# A nanobody against Immunity protein 51

The starting design was a 119-residue nanobody that laid all three CDRs across a largely acidic surface of Immunity protein 51, from a polymorphic toxin system of Actinomycetes. All structures and outcomes here were predicted rather than measured, and real binding may differ.

Target sequence: MTIHLHDFDGEHSLTLDAGGLAADAAVVAAGHEPNGYFWEGLVRFAWPDIAEQVDFDSEAGMFCAIGSSSDLARLRMAVEAVITSPEAVRDIIARAEASGFEFDD

Starting nanobody: EVQLVESGGGLVQPGGSLRLSCAASGFTFSFRMMSWVRQAPGKGLEWIGRISSKGRQLYNPSLKSLVTISRDNSKNTLYLQMNSLRAEDTATYYCARGDGLPPRSSGIWGQGTTVTVSS

Modelled complex:
């Protein structure tokens, strides 16, 4: 529903509309903005192997990744897991901050 | 404040080369996909190409042999190298944040720099 897979003339992309997500309150409570830049940073931190395979084109209102259909299918599973789980998001943010990772939110 | 400032335009002879620069500020340049678009006098916008944060380029097929997009993340600068210039390459050239195509275009563009190719 909130995650969309696109095929524009053979270019595959995955988008996530920011806002209204189950995990948003956990993001805000941790002192971050749950915008497209935040979700991009979270993916870069939590799934660096997937992040390496795709190219990001996110905006404040929308997370966006461009890549192969197989890489985007893996990414969709990862993103779905975090946006539906405040507990997962809290854990990832805590680990990222402990390591000195900075979100671009 | 997000800013994109193009430079390097001017008058050039047919067959010549020119490198345009785009200085970025107010955002994390190294994370953002960037693009170049141009508009010839009296014509619509023409997408030139884009470059991802990792340096992967995609070009308009009709311009691919004439242009090269590069970036220097340490200088927050995007470049457009143009070779074998022709009169039809006369245009105002804009850098943009994002892929530069309407569905995902962020609307963050520079003021443009004008290239005139004189015969």
């Amino acid at each position: 529903m909130t995650i969309h897979l696109h095929d524009f003339d053979g270019e595959h992309s995955l988008t996530l509309d920011a806002g209204g997500l189950a995990a948003d309150a956990a993001v805000v409570a941790a002192g971050h903005e749950p915008n497209g830049y935040f979700w991009e940073g979270l993916v870069r931190f939590a799934w660096p192997d997937i992040a390496e395979q795709v190219d990001f084109d996110s905006e404040a209102g929308m997370f966006c990744a461009i890549g192969s259909s197989s890489d985007l299918a893996r990414l969709r599973m990862a993103v779905e897991a975090v946006i539906t789980s405040p507990e997962a998001v809290r854990d990832i943010i805590a680990r990222a901050e402990a390591s000195g990772f900075e979100f671009d939110d | 404040e997000v800013q994109l400032v193009e430079s390097g335009g001017g008058l050039v002879q047919p067959g010549g080369s020119l490198r345009l620069s785009c200085a970025a500020s107010g955002f994390t340049f190294s994370f953002r996909m960037m693009s170049w678009v141009r508009q010839a006098p009296g014509k619509g916008l023409e997408w030139i190409g884009r470059i991802s944060s990792k340096g992967r380029q995609l070009y308009n097929p009709s311009l691919k042999s004439l242009v090269t997009i590069s970036r220097d993340n340490s200088k927050n600068t995007l470049y457009l190298q143009m070779n074998s210039l022709r009169a039809e390459d006369t245009a105002t050239y804009y850098c943009a944040r994002g892929d530069g195509l309407p569905p995902r275009s962020s609307g963050i563009w520079g003021q443009g720099t004008t290239v005139t190719v004189s015969s």

Numbering runs sequentially along each chain and follows no antibody scheme. In CDR1, the binder's T28 and F31 met the target's D104, R32 formed salt bridges to the target's E40 and D104, and M33 lay against the target's D57 and I66. In CDR2, R50 paired with the target's E11, while S52, K54 and R56 gathered around the target's A51 to D55, where a helix runs into a loop. In CDR3, both D99 and R104 sat near the target's E11 and D57.

## CDR1 and the adjoining part of CDR2

The first variant changed M to F at position 33 and S to H at position 52, and my read of the prediction was a large loss in affinity. The methionine had rested on the target's D57 and I66, and the serine had hydrogen-bonded to its D55. Two rings may have been too bulky here, but the variant could not be placed reliably, and neither substitution can be singled out. The start remained the working design.

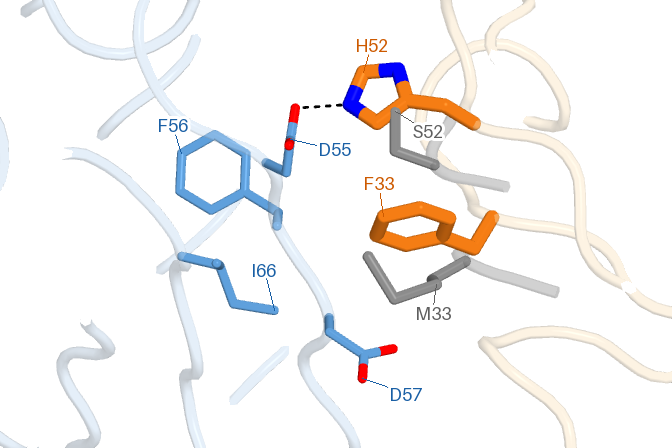
M to F at 33 and S to H at 52, with old side chains gray, new ones orange, and the target's D55, F56, D57 and I66 blue. Each close-up shows one of several predicted models, with close polar atoms joined by dashes; the description keeps to bonds found in a majority of the models.

Changing T to K at position 28 and F to L at position 31 sent predicted affinity up. The threonine had hydrogen-bonded to the target's D104; the longer, positive lysine lay against that residue and reached E102 for a salt bridge. The leucine kept the phenylalanine's contact with D104 and also touched the target's R44. A lysine plausibly suited this acidic loop, although the credit belongs to the pair. Both were carried forward.

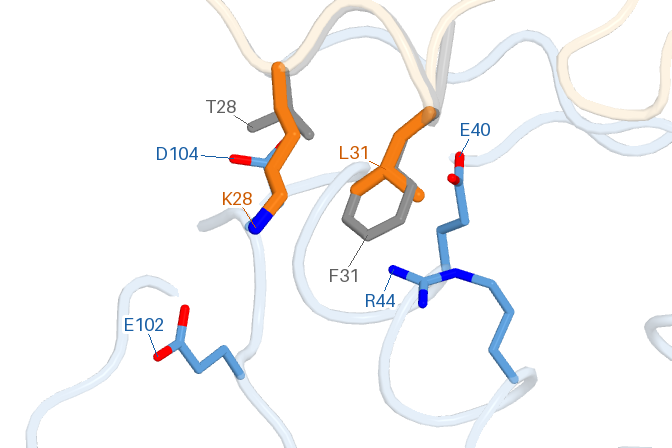
T to K at 28 and F to L at 31, beside the target's E40, R44, E102 and D104.

With S to D at position 53, the interface was predicted to bind better. The serine had no consistent partner, whereas the aspartate formed a salt bridge with the target's R44, a basic helix residue amid the acids. The binder's R56 also gained a hydrogen bond to the target's V54 backbone. These gains apparently outweighed the like charges nearby, including the new carboxylate's approach to the target's D55. D53 joined the working design.

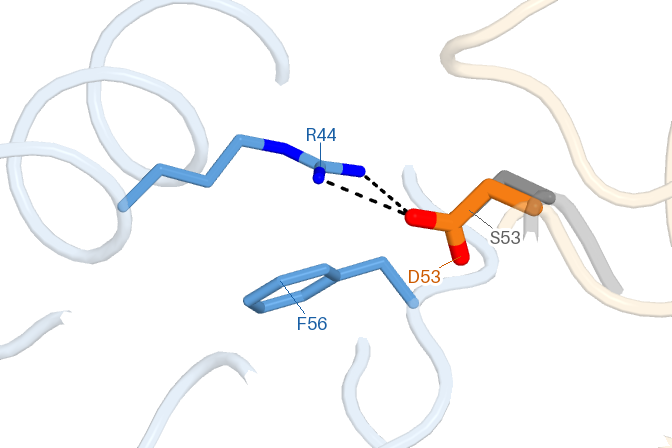
S to D at 53, with the target's R44 and F56.

## Around the target's helix end and E11

Introducing L to H at position 58 left computed affinity about the same. The leucine had only grazed the target's E11, and the histidine did no more at its D55, as I would expect at the rim of an interface. Elsewhere, the binder's L31 lost a backbone hydrogen bond to the target's R44, and the binder's D99 came near E11. The leucine stayed.

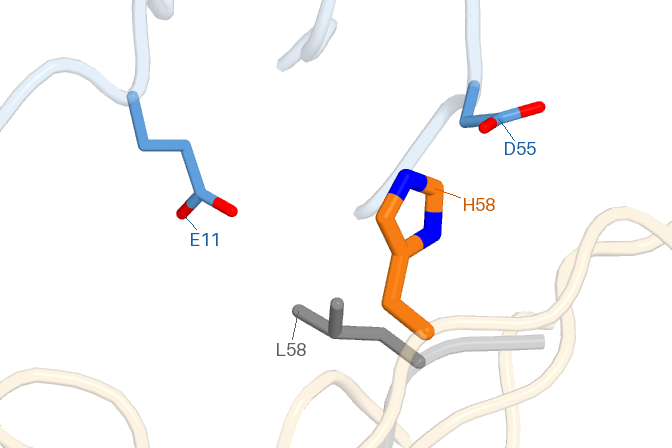
L to H at 58, with the target's E11 and D55.

The variant with K to R at position 54 performed worse in the predictions than the working design. The lysine had donated hydrogen bonds to the backbone of the target's A51 and V54, at the helix end, where exposed carbonyls welcome a donor. The arginine still leaned on the target's E52 and sat near its like-charged R44, but lacked those bonds, which probably explains the loss. It was not kept.

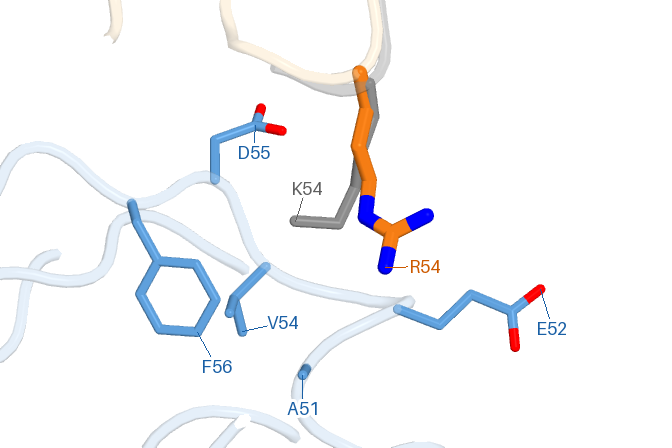
K to R at 54, near the target's A51, E52, V54, D55 and F56.

R to Y at position 56 looked, as modelled, like a far worse binder than the working design. The arginine had formed a salt bridge with the target's D55 while hydrogen-bonding to the backbone of E52 and V54. The tyrosine merely brushed D55. A neutral ring presumably could not replace a guanidinium group that supplied both charge and donors, and R56 was retained.

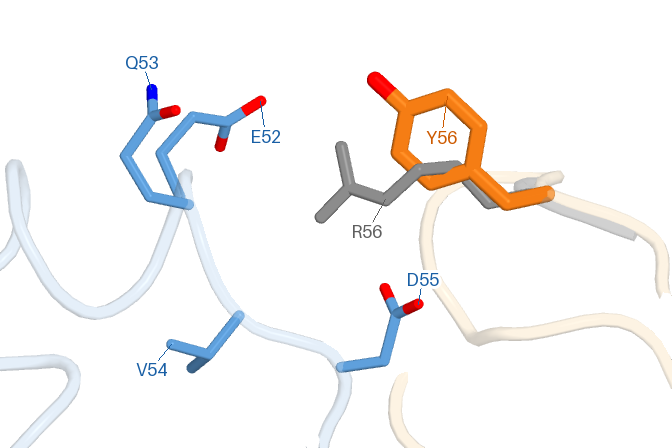
R to Y at 56, with the target's E52, Q53, V54 and D55.

For R to A at position 50, I read the prediction as a steep drop in affinity. Alanine was too short to engage the target, so the salt bridge to E11 on its strand disappeared. The binder's R56 also lost its bond to the target's V54 backbone, suggesting that R50 helped seat the rest of CDR2. The substitution was dropped.

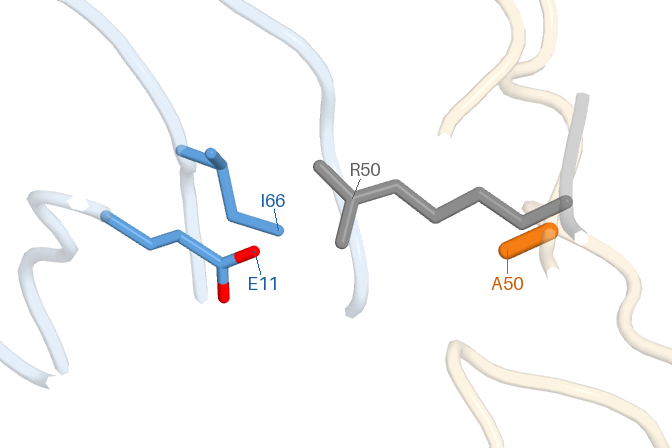
R to A at 50, with the target's E11 and I66.

Combining K to R at position 54 with R to Q at position 104 sent predicted affinity sharply down. This time R54 kept the lysine's bonds to the target's A51 and V54 backbone but lost contact with E52. In CDR3, the glutamine traded a salt bridge with the target's D57 for glancing contacts with S13, D57, E59, M62 and C64. I suspect the missing charge deepened the loss seen with R54 alone, though Q104 was never tested separately. Neither was kept.

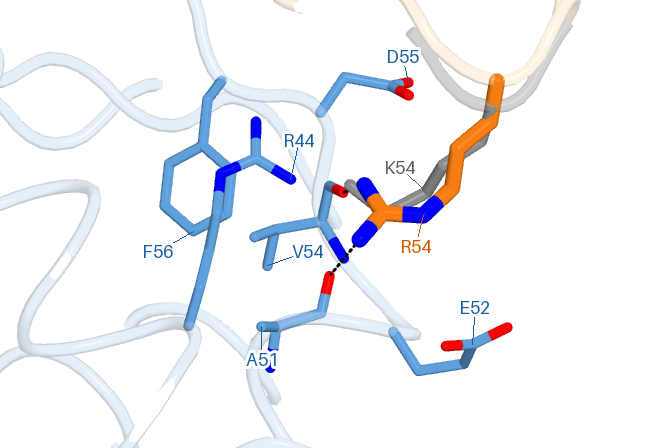
K to R at 54, among the target's R44, A51, E52, V54, D55 and F56.

With R to V at position 50 and R to N at position 56, the interface was expected to bind far worse. The valine made no lasting contact, leaving the target's E11 without that salt bridge. The asparagine hydrogen-bonded to the target's D55 but lacked the arginine's charge and its reach to the backbone. Removing two positive charges from opposite an acidic surface probably cost much more than a new bond from the binder's R104 to the target's D57 backbone returned. Both arginines stayed.

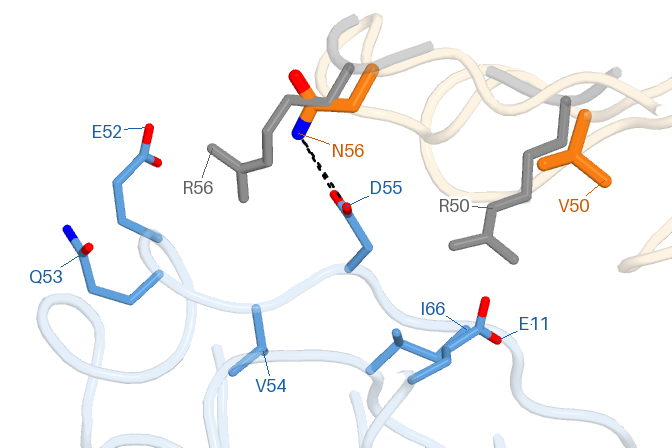
R to V at 50 and R to N at 56, with the target's E11, E52 to D55, and I66.

Introducing R to V at position 56 decreased predicted affinity. Like the tyrosine, the valine only skimmed the target's D55, giving up the salt bridge and backbone hydrogen bonds. The penalty was smaller, perhaps because a small side chain was easier to accommodate, but the contacts did not distinguish the two. The working design stood.

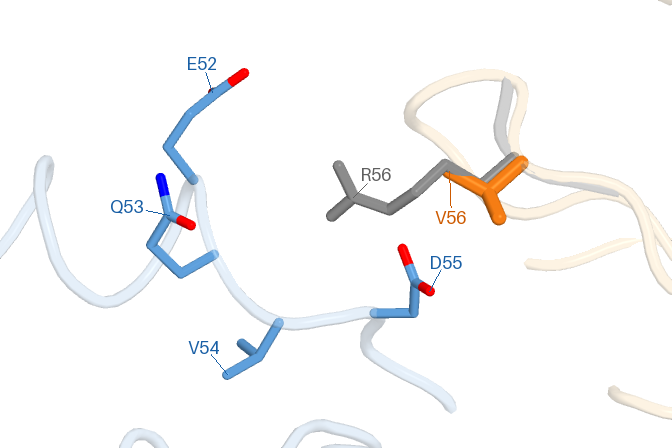
R to V at 56, alongside the target's E52, Q53, V54 and D55.

## CDR3 and the neighbouring loops

A variant with K to T at position 28 and D to A at position 99 performed on par with the working design in the predictions. Restoring threonine exchanged the salt bridge to the target's E102 for a hydrogen bond to D104. The alanine kept a backbone hydrogen bond to the target's D57 while removing a negative charge beside it, and the binder's R104 gained a salt bridge to the target's E59. A loss and a gain may have cancelled, or both effects may have been small. Neither was adopted.

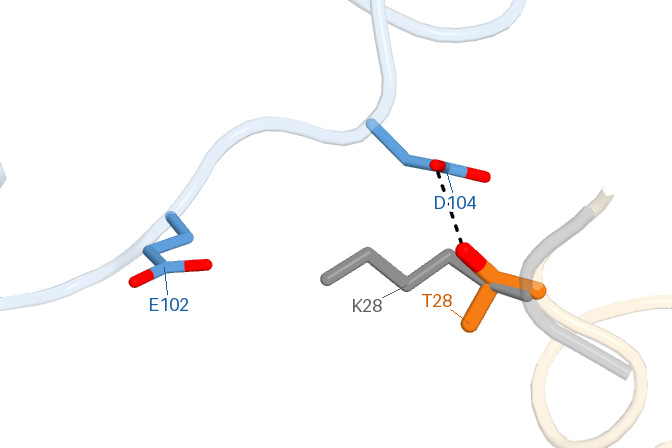
K to T at 28, with the target's E102 and D104.

R to I at position 50, together with R to Y at position 97, looked like a much weaker binder in the model. R50 had paired with the target's E11, and R97 had hydrogen-bonded to its Y37. No trustworthy arrangement emerged, so I could not assign new contacts. Since losing R50 alone had been so costly, this variant said little about position 97, and it was set aside.

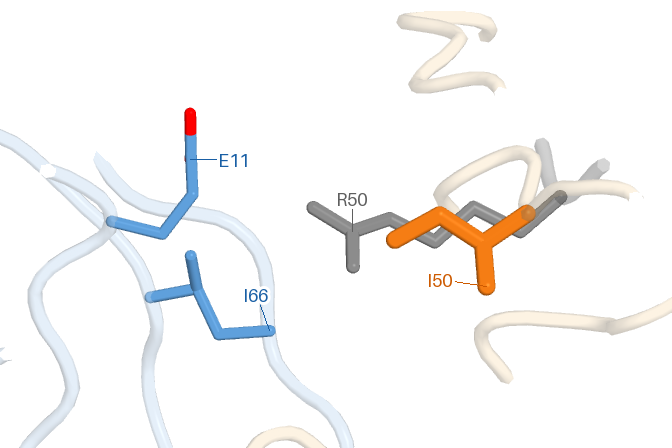
R to I at 50, with the target's E11 and I66.

My read on D to G at position 99 was a predicted gain in affinity. Glycine preserved the backbone hydrogen bond to the target's D57 without holding a carboxylate against it. Further along CDR3, P102 settled onto the target's F8, and P103 onto its H6 and S13. Alanine had also removed the charge, in a paired variant, without bringing these contacts, so glycine's small size or flexibility may have let the loop lie against the strands. G99 entered the working design.

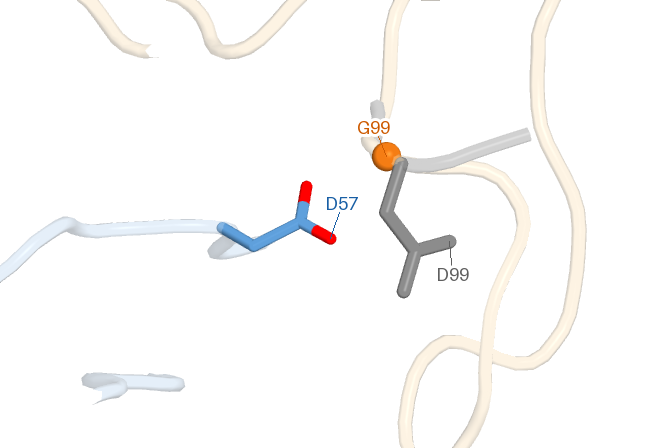
D to G at 99, next to the target's D57.

With K to H at position 54, predicted affinity was essentially flat. The histidine reproduced the lysine's hydrogen bonds to the target's A51 and V54 backbone and rested against E52 and D55, without the like-charge encounter with R44. Because histidine is mostly neutral, I inferred that a well-fitting donor mattered more here than charge. The lysine remained.

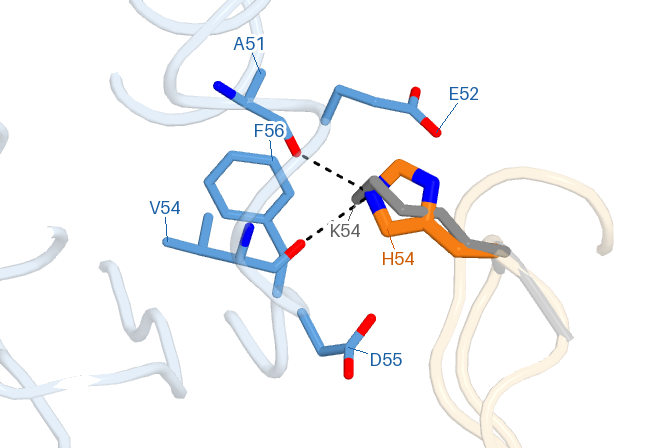
K to H at 54, near the target's A51, E52, V54, D55 and F56.

For R to H at position 50 with P to N at position 102, the interface was computed to bind worse. The histidine lost the salt bridge to the target's E11 and scarcely reached I66. The asparagine left the target's F8 to bond with the D57 backbone, and the binder's P103 came off the target's H6, S13 and T15. New contacts, from the binder's L58 to the target's E11 and from R104 to the target's D17 and M62, may have made this milder than the other losses of R50. Neither substitution was carried forward.

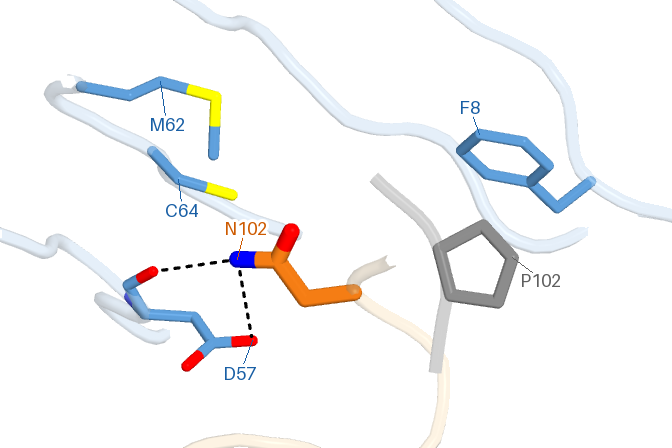
P to N at 102, with the target's F8, D57, M62 and C64.

Introducing M to V at position 33 lowered expected affinity. Both side chains rested on the target's D57, so the local contacts did not explain it. Elsewhere, the binder's L31 lost its backbone hydrogen bond to the target's R44, while R104 gained a bond to the target's D57 backbone. Flexible, unbranched methionine may simply have fitted better than valine or the earlier phenylalanine, and it was retained.

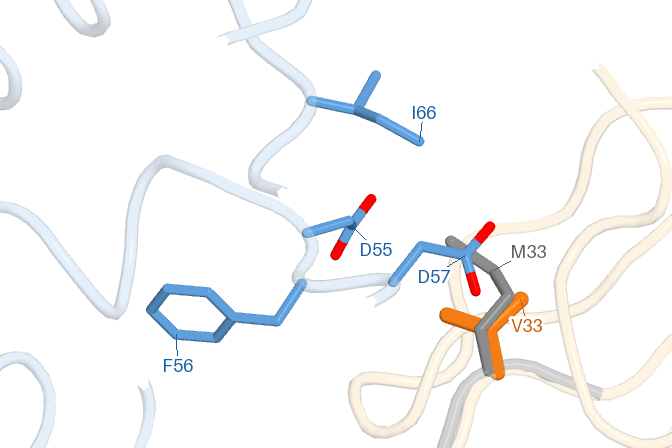
M to V at 33, with the target's D55, F56, D57 and I66.

## The whole interface

The best design carried T to K at position 28, F to L at 31, S to D at 53 and D to G at 99. It ranked far above the start, and its interface was predicted with confidence.

Final nanobody: EVQLVESGGGLVQPGGSLRLSCAASGFKFSLRMMSWVRQAPGKGLEWIGRISDKGRQLYNPSLKSLVTISRDNSKNTLYLQMNSLRAEDTATYYCARGGGLPPRSSGIWGQGTTVTVSS

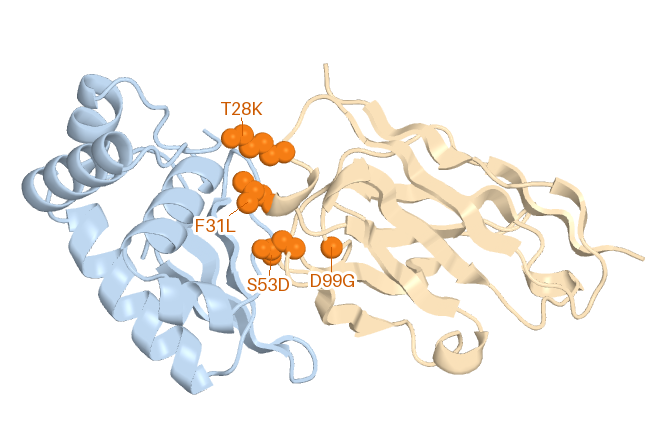
The final complex, with the target pale blue, the binder pale orange, and side chains that differ from the start as orange spheres.

The predictions favored a binder that met this target's acids with long, positive side chains. The clearest cases were arginine at 50, facing the target's E11, and at 56, facing D55 and the adjacent backbone. With less direct support, the same held for the binder's R104 opposite D57 and E59, K28 opposite E102, and the untested R32 opposite E40 and D104. Position 53 was the exception, favoring an acid to meet the target's R44.

Position 54 did best with a donor that fitted the helix end, either lysine or histidine. Methionine was preferred at 33, and glycine at 99, with the prolines at 102 and 103 lying on the target's strands. Position 58 tolerated histidine. The predictions argued against neutral replacements at 50 or 56, arginine at 54, valine at 33, and probably an acid at 99 beside the target's D57.